Target, a YcaO domain-containing protein from Chromatiaceae: MTSELLLHFEESLDAETREDLIARLADQLGVSAETHQSEKPHLMFLPTDPERSPPHRVLAAVREQGYHVRIVDL

Starting antibody Fv: VH: QVQLVQSGAEVKKPGASVKVSCKAFGYTSTDNRVHWVRQAPGQGLEWVGWIRPLNGATKYAQKFQGRVTMTRDTSISTAYMELSRLRSDDTAVYYCARRPPAGGSSALDVWGQGTMVTVSS VL: DIQMTQSPSSVSASVGDRVTIACRASQDIDIILNWYQQRPGKAPQLLIYAASNLQSGVPSRFSGSGSGTDFTLTINSLQPEDFATYYCQQFATYPVTFGGGTKLEIK

A model of the two together, with the target as the first chain:
């Protein structure tokens, strides 16, 4: 079952960077890039899945790209 | 050193099409988008759209949707912008621009020299 | 679409003056604002990215500030080569939009 993580980035991300990052991470983690997008520069929704992309793997993948990120509790 | 070199000036009649080229030198990455920005004489800058050379994906400003087509030929590191059904208010200098290939945080840091397109009877 | 409003549209100043150019976004763009210089007959050149970061090779007399909706470009100790038009540009969301420009004349 696929769900979404809300991530907060210390970096301010422009529209192109957000679009590219979502696509790269979805491909790297083997999940669909179909997730609603935040228009807020510091916030991004990313898909998570218990098997392919649990929250720890999502965070690690984002951090490997050089970003400073945390999960936002809803 | 990264350079973008554009094709030469064009004079066209209303109703015609124009195709401007933008050749990249000094790097080999194809995953950066090539943006197109135009400037009418004495006016400001206007974003037309972009093409991603890696996969040919495009995004166009709504104003140009249906009249602009962006393509690329990765074998010669060249992007193209074609604008159809030209009108006199399409007279402008057309620029291509890219981000630096090193993935810096700069926006459009590398610009072509511009291509003047004049649309007149 | 995010509208970018620059003011003034033109300004005359003398060599050595301090000039401030304003840019306002129609909605919050955080710090995702760039400044470009365009000398007559030339392509634009990036001066400042992310509101306040000086692009490599740009003289330190240029500075940028602001966040949210209100931004400024400041040129301290104006030089003859600073005769140009200056544009702000947002990239927080598509479509990419530019301010209308500020023409700086040195006299």

The site comprised an acidic, mostly helical stretch (D14, A15, E16, T17, E19, D20) and its surroundings, including loop residues S12, E39 and P41. Binder residues carry VH or VL, unprefixed residues are the target's, and numbering is sequential along each chain. All structures and binding outcomes here were predicted, with no experimental measurements behind them.

## Variant 1

The starting design received VH R52->Q + VL F91->Y + VL Y94->S. VH R52 had grazed D20, VL F91 had lain against D14, A15 and E16, and VL Y94 had rested on A15. Predicted affinity fell. No reliable complex emerged, leaving the cause unresolved.

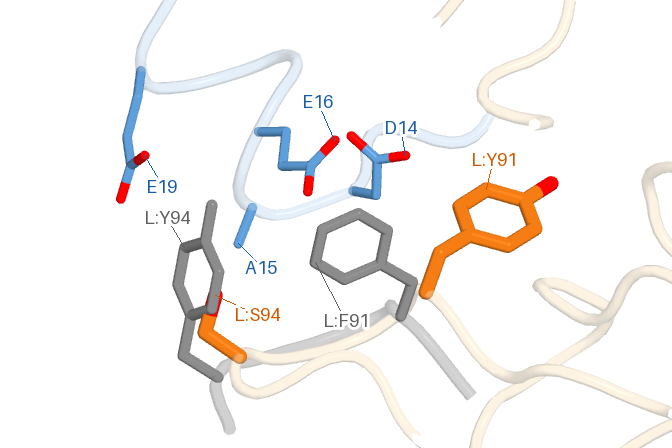
VL F91->Y + VL Y94->S near D14, A15 and E16, with old side chains gray, new ones orange and target residues blue. Throughout, dashed lines are the polar contacts of just the one model drawn; some don't hold up in repeat predictions, and the text doesn't count them.

## Variant 2

VL Y94->R alone replaced the ring resting on A15. The mutation was computed to be unfavorable. Its contacts were uncertain, but a flexible, charged side chain may have covered alanine's methyl group less well.

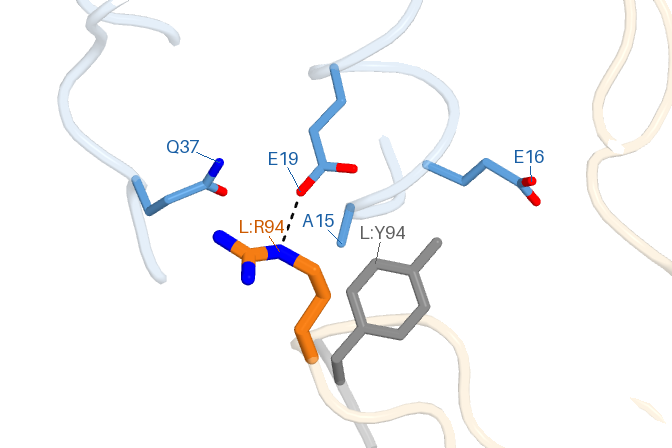
VL Y94->R with target A15, E16, E19 and Q37.

## Variant 3

VL F91->A + VL A92->L + VL T93->I redistributed bulk along CDR-L3. VL F91 had covered D14 through E16, the VL A92 backbone had hydrogen-bonded to R18, and VL T93 had brushed A15 and E39. Predicted affinity rose, and this became the parent sequence.

VL A91 kept only a backbone hydrogen bond to A15, while VL L92 met E39 and P41, and VL I93 met Q37 and E39. New hydrogen bonds joined VL Q27 to E39 and the VL Y94 backbone to Q37. Fuller coverage of this target loop probably helped, though no mutation was isolated.

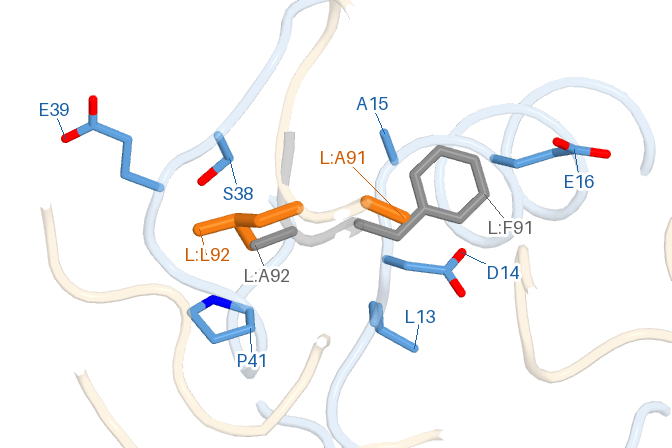
VL F91->A + VL A92->L with target D14, A15, E16, E39 and P41.

## Variant 4

VH G103->F + VL D30->E enlarged two residues. The glycine had lacked a steady partner, while the aspartate had hydrogen-bonded to S12 and touched P41. Predicted affinity fell sharply. No dependable structure resulted, so CDR-H3 strain and an overlong acid remained guesses.

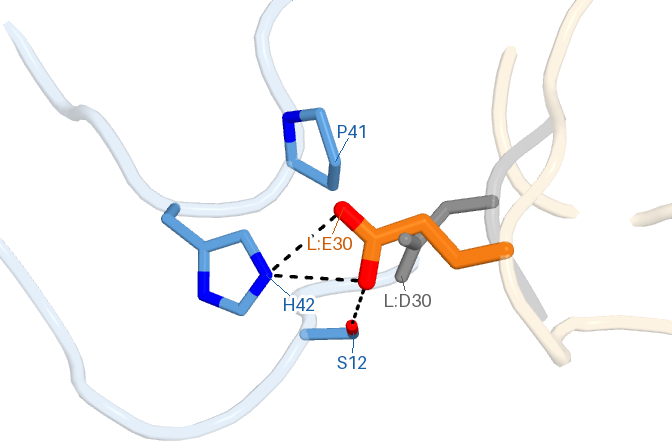
VL D30->E with target S12, P41 and H42.

## Variant 5

VH H35->R + VL D30->V + VL L92->W altered, respectively, the hydrogen-bond partners of E16 and S12 and the leucine against E39 and P41. By the model, this variant was less likely to bind.

VH R35 formed a salt bridge with E16, VL V30 retained only P41, and VL W92 additionally reached R18. The binder shifted, and VH R33 lost E16. The larger side chains may have displaced a better arrangement.

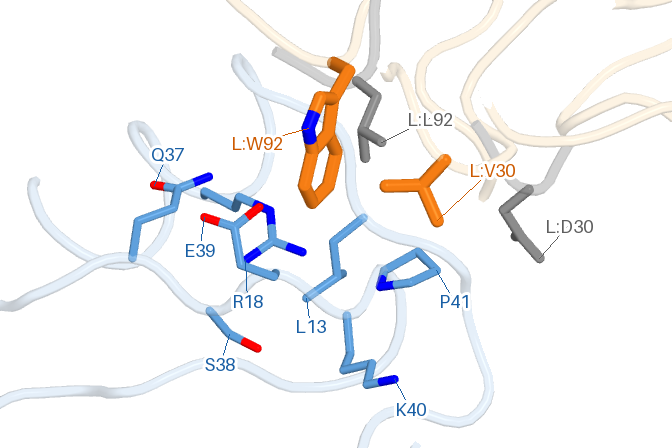
VL D30->V + VL L92->W with target R18, E39 and P41.

## Variant 6

VH D31->I made a CDR-H1 position with no stable target contact hydrophobic. The computed effect was unfavorable. The isoleucine could not be placed reliably, so contacts offered no explanation.

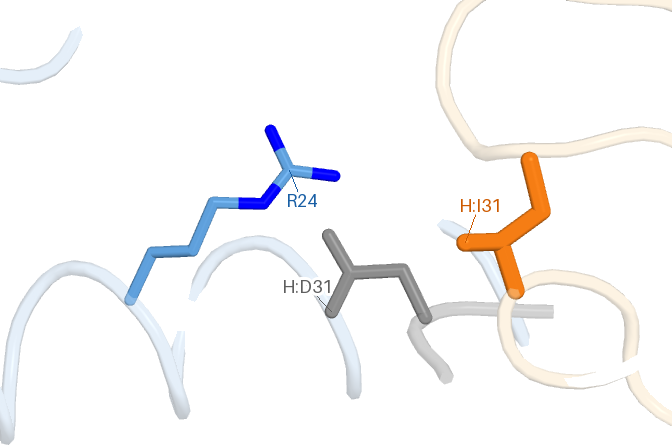
VH D31->I with target R24.

## Variant 7

VH K59->R + VL L92->T exchanged the lysine paired with E19 and the leucine against E39 and P41. Predicted affinity dropped. The geometry was unresolved; threonine may have offered too little nonpolar surface, or arginine may have fitted poorly despite preserving the charge.

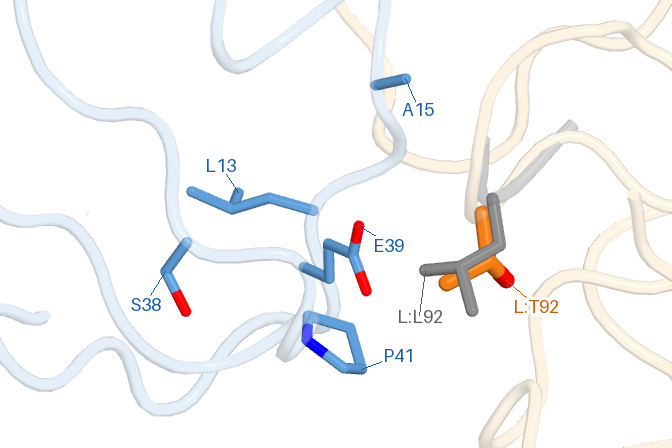
VL L92->T with target S38, E39 and P41.

## Variant 8

VL Y94->D + VL V96->R introduced opposite charges. The tyrosine had contacted A15 and Q37, whereas the valine had no regular partner. Binding became less likely, by the model. No trustworthy arrangement emerged, but the result matched the earlier costs of replacing this tyrosine.

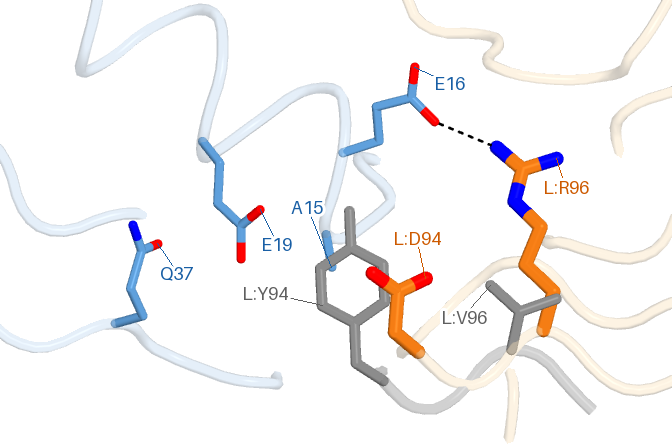
VL Y94->D + VL V96->R with target A15, E16, E19 and Q37.

## Variant 9

VH D31->L + VH R52->S + VH R99->L removed three charges. VH D31 had been unengaged and VH R52 had skimmed D20, but VH R99 had formed salt bridges with D14, E16 and D20 and a hydrogen bond with T17. The combination was computed to be unfavorable. Its structure was uncertain, though leucine's inability to pair with those acids was a plausible cause.

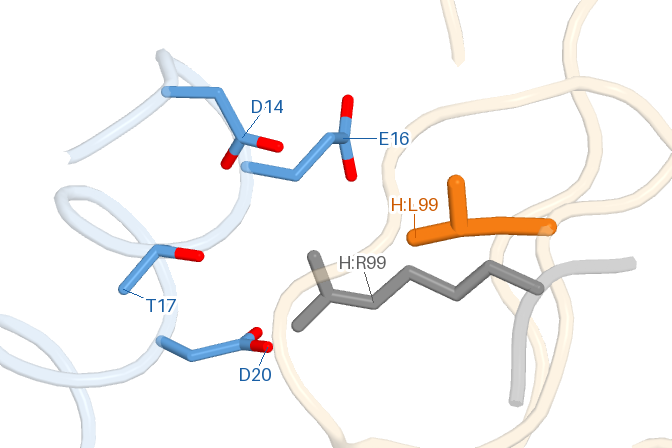
VH R99->L with target D14, E16, T17 and D20.

## Variant 10

VH D31->F put an aromatic ring in place of the unengaged aspartate. Predicted affinity fell. As with isoleucine, no well-defined complex was available to explain why.

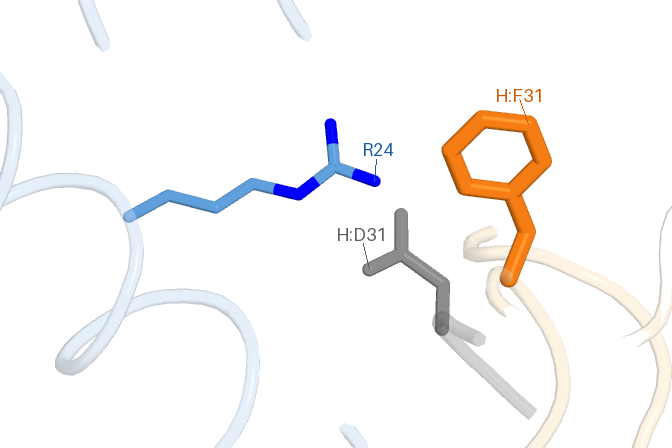
VH D31->F with target R24.

## Variant 11

VH D31->F + VH R33->L combined that mutation with removal of an arginine salt-bridged to E16 and D20. The pair was computed to be favorable and entered the parent sequence.

VH F31 lay across D20, A23 and R24, while VH L33 still touched E16. VH W50 gained contact with E19, and VH R52 engaged D20's charge and E19's backbone. Since phenylalanine alone had lowered predicted affinity, the smaller leucine perhaps let the ring and CDR-H2 settle against the helix. Leucine was never tried alone.

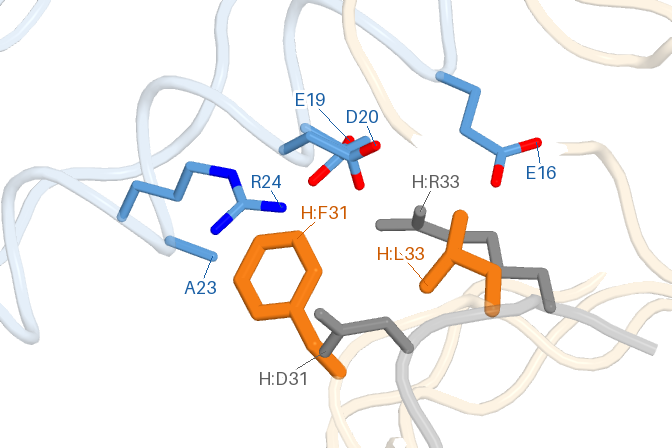
VH D31->F + VH R33->L with target E16, E19, D20, A23 and R24.

## Variant 12

VL I93->T restored the original residue where isoleucine now only brushed A15, Q37, S38 and E39. Predicted affinity was essentially unchanged, and the parent sequence kept isoleucine. Threonine touched E39, while the links from VL Q27 to E39 and VL Y94 to Q37 disappeared, suggesting that they contributed little here.

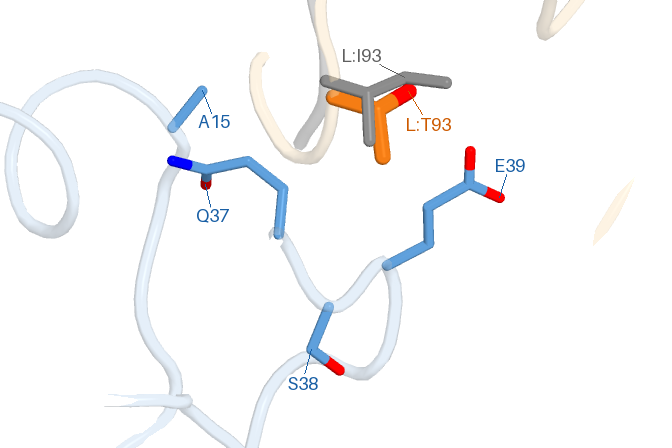
VL I93->T with target A15, Q37, S38 and E39.

## Variant 13

VH A107->G removed a CDR-H3 methyl group that had no lasting target contact. By the model, the variant was more likely to bind, and it became the parent sequence.

Glycine made no steady contact either. However, the VH G104 backbone gained hydrogen bonds to D14 and T17, and VH S105 settled against D14. Extra backbone freedom probably let the loop fit more closely.

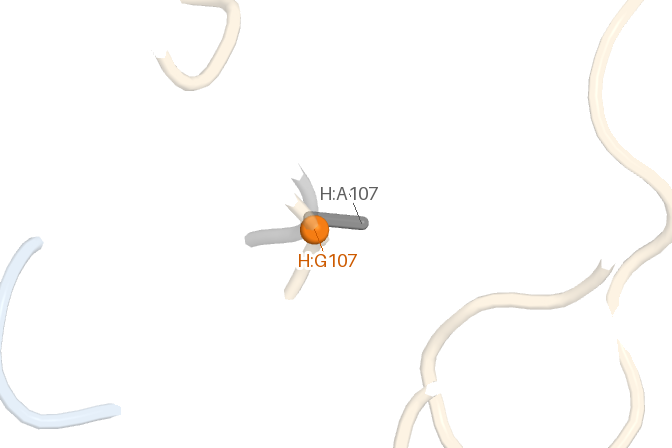
VH A107->G, with no target residue near enough to be drawn.

## Variant 14

VL A91->R + VL I93->R added positive charges where alanine had bonded to A15 through its backbone and isoleucine had leaned on E39. Predicted affinity declined.

VL R91 kept that bond and added salt bridges to D14 and E16, while VL R93 hydrogen-bonded to E39's backbone. These gains did not explain the decline; crowding or the cost of stripping water from charges may have outweighed them.

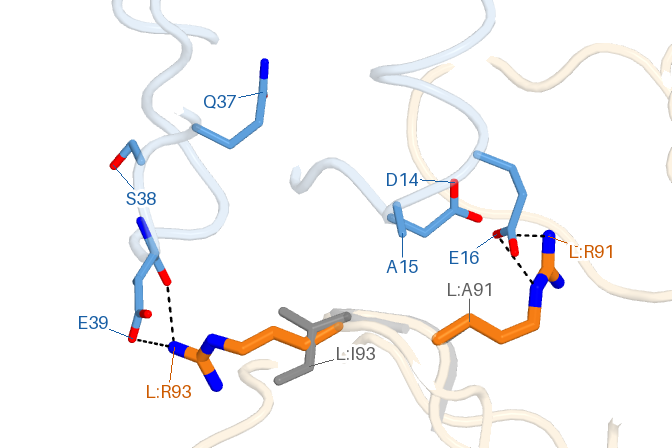
VL A91->R + VL I93->R with target D14, A15, E16 and E39.

## Variant 15

In VH F31->Y + VH L33->R + VL A91->Y, the outgoing phenylalanine had covered D20, A23 and R24, the leucine had touched E16, and the alanine had bonded to A15's backbone. The model judged binding less likely.

VH R33 formed salt bridges with E16, E19 and D20, and VL Y91 touched D14. However, VH Y31 had no steady contact, VH R52 lost its bonds to E19 and D20, and VH R99 lost D20. The restored arginine may have competed with its neighbors for the same acids.

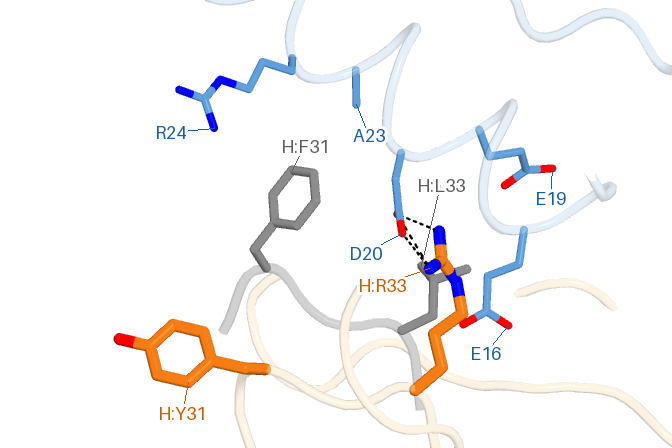
VH F31->Y + VH L33->R with target E16, E19, D20, A23 and R24.

## The resulting design

Variant 13 was the best overall, with predicted affinity far above the start and a confidently modelled interface. It carried VH D31->F + VH R33->L + VH A107->G + VL F91->A + VL A92->L + VL T93->I.

Its sequence: VH: QVQLVQSGAEVKKPGASVKVSCKAFGYTSTFNLVHWVRQAPGQGLEWVGWIRPLNGATKYAQKFQGRVTMTRDTSISTAYMELSRLRSDDTAVYYCARRPPAGGSSGLDVWGQGTMVTVSS VL: DIQMTQSPSSVSASVGDRVTIACRASQDIDIILNWYQQRPGKAPQLLIYAASNLQSGVPSRFSGSGSGTDFTLTINSLQPEDFATYYCQQALIYPVTFGGGTKLEIK

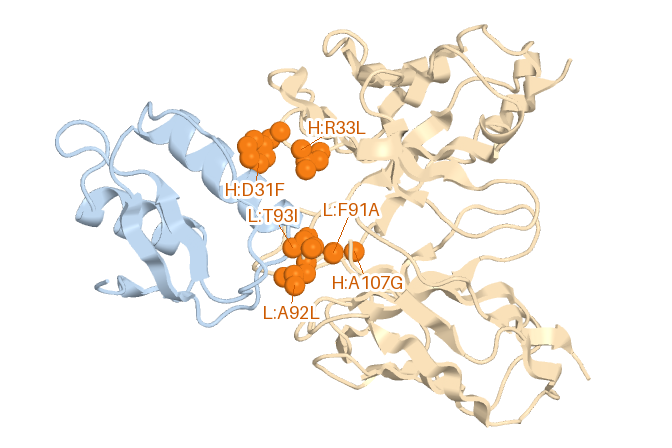
The whole final complex, with the target pale blue, the binder pale orange and side chains that differ from the start as orange spheres.

## What this target wanted

Along the acidic stretch, the predictions favored designs with positive charges at VH R52, VH K59 and VH R99, and a hydrogen bond from VH H35 to E16. They preferred aromatic VH F31 together with nonpolar VH L33, plus glycine at VH 107, which apparently helped CDR-H3 reach D14 and T17.

In the light chain, they favored small VL A91 together with hydrophobic VL L92 against E39 and P41, and retention of aromatic VL Y94 over A15. VL 93 accepted isoleucine or threonine.

They disfavored combinations that enlarged VH G103, replaced VL D30 or removed VH R99. Despite the site's acidity, every variant that introduced an arginine lowered predicted affinity, even when new salt bridges formed.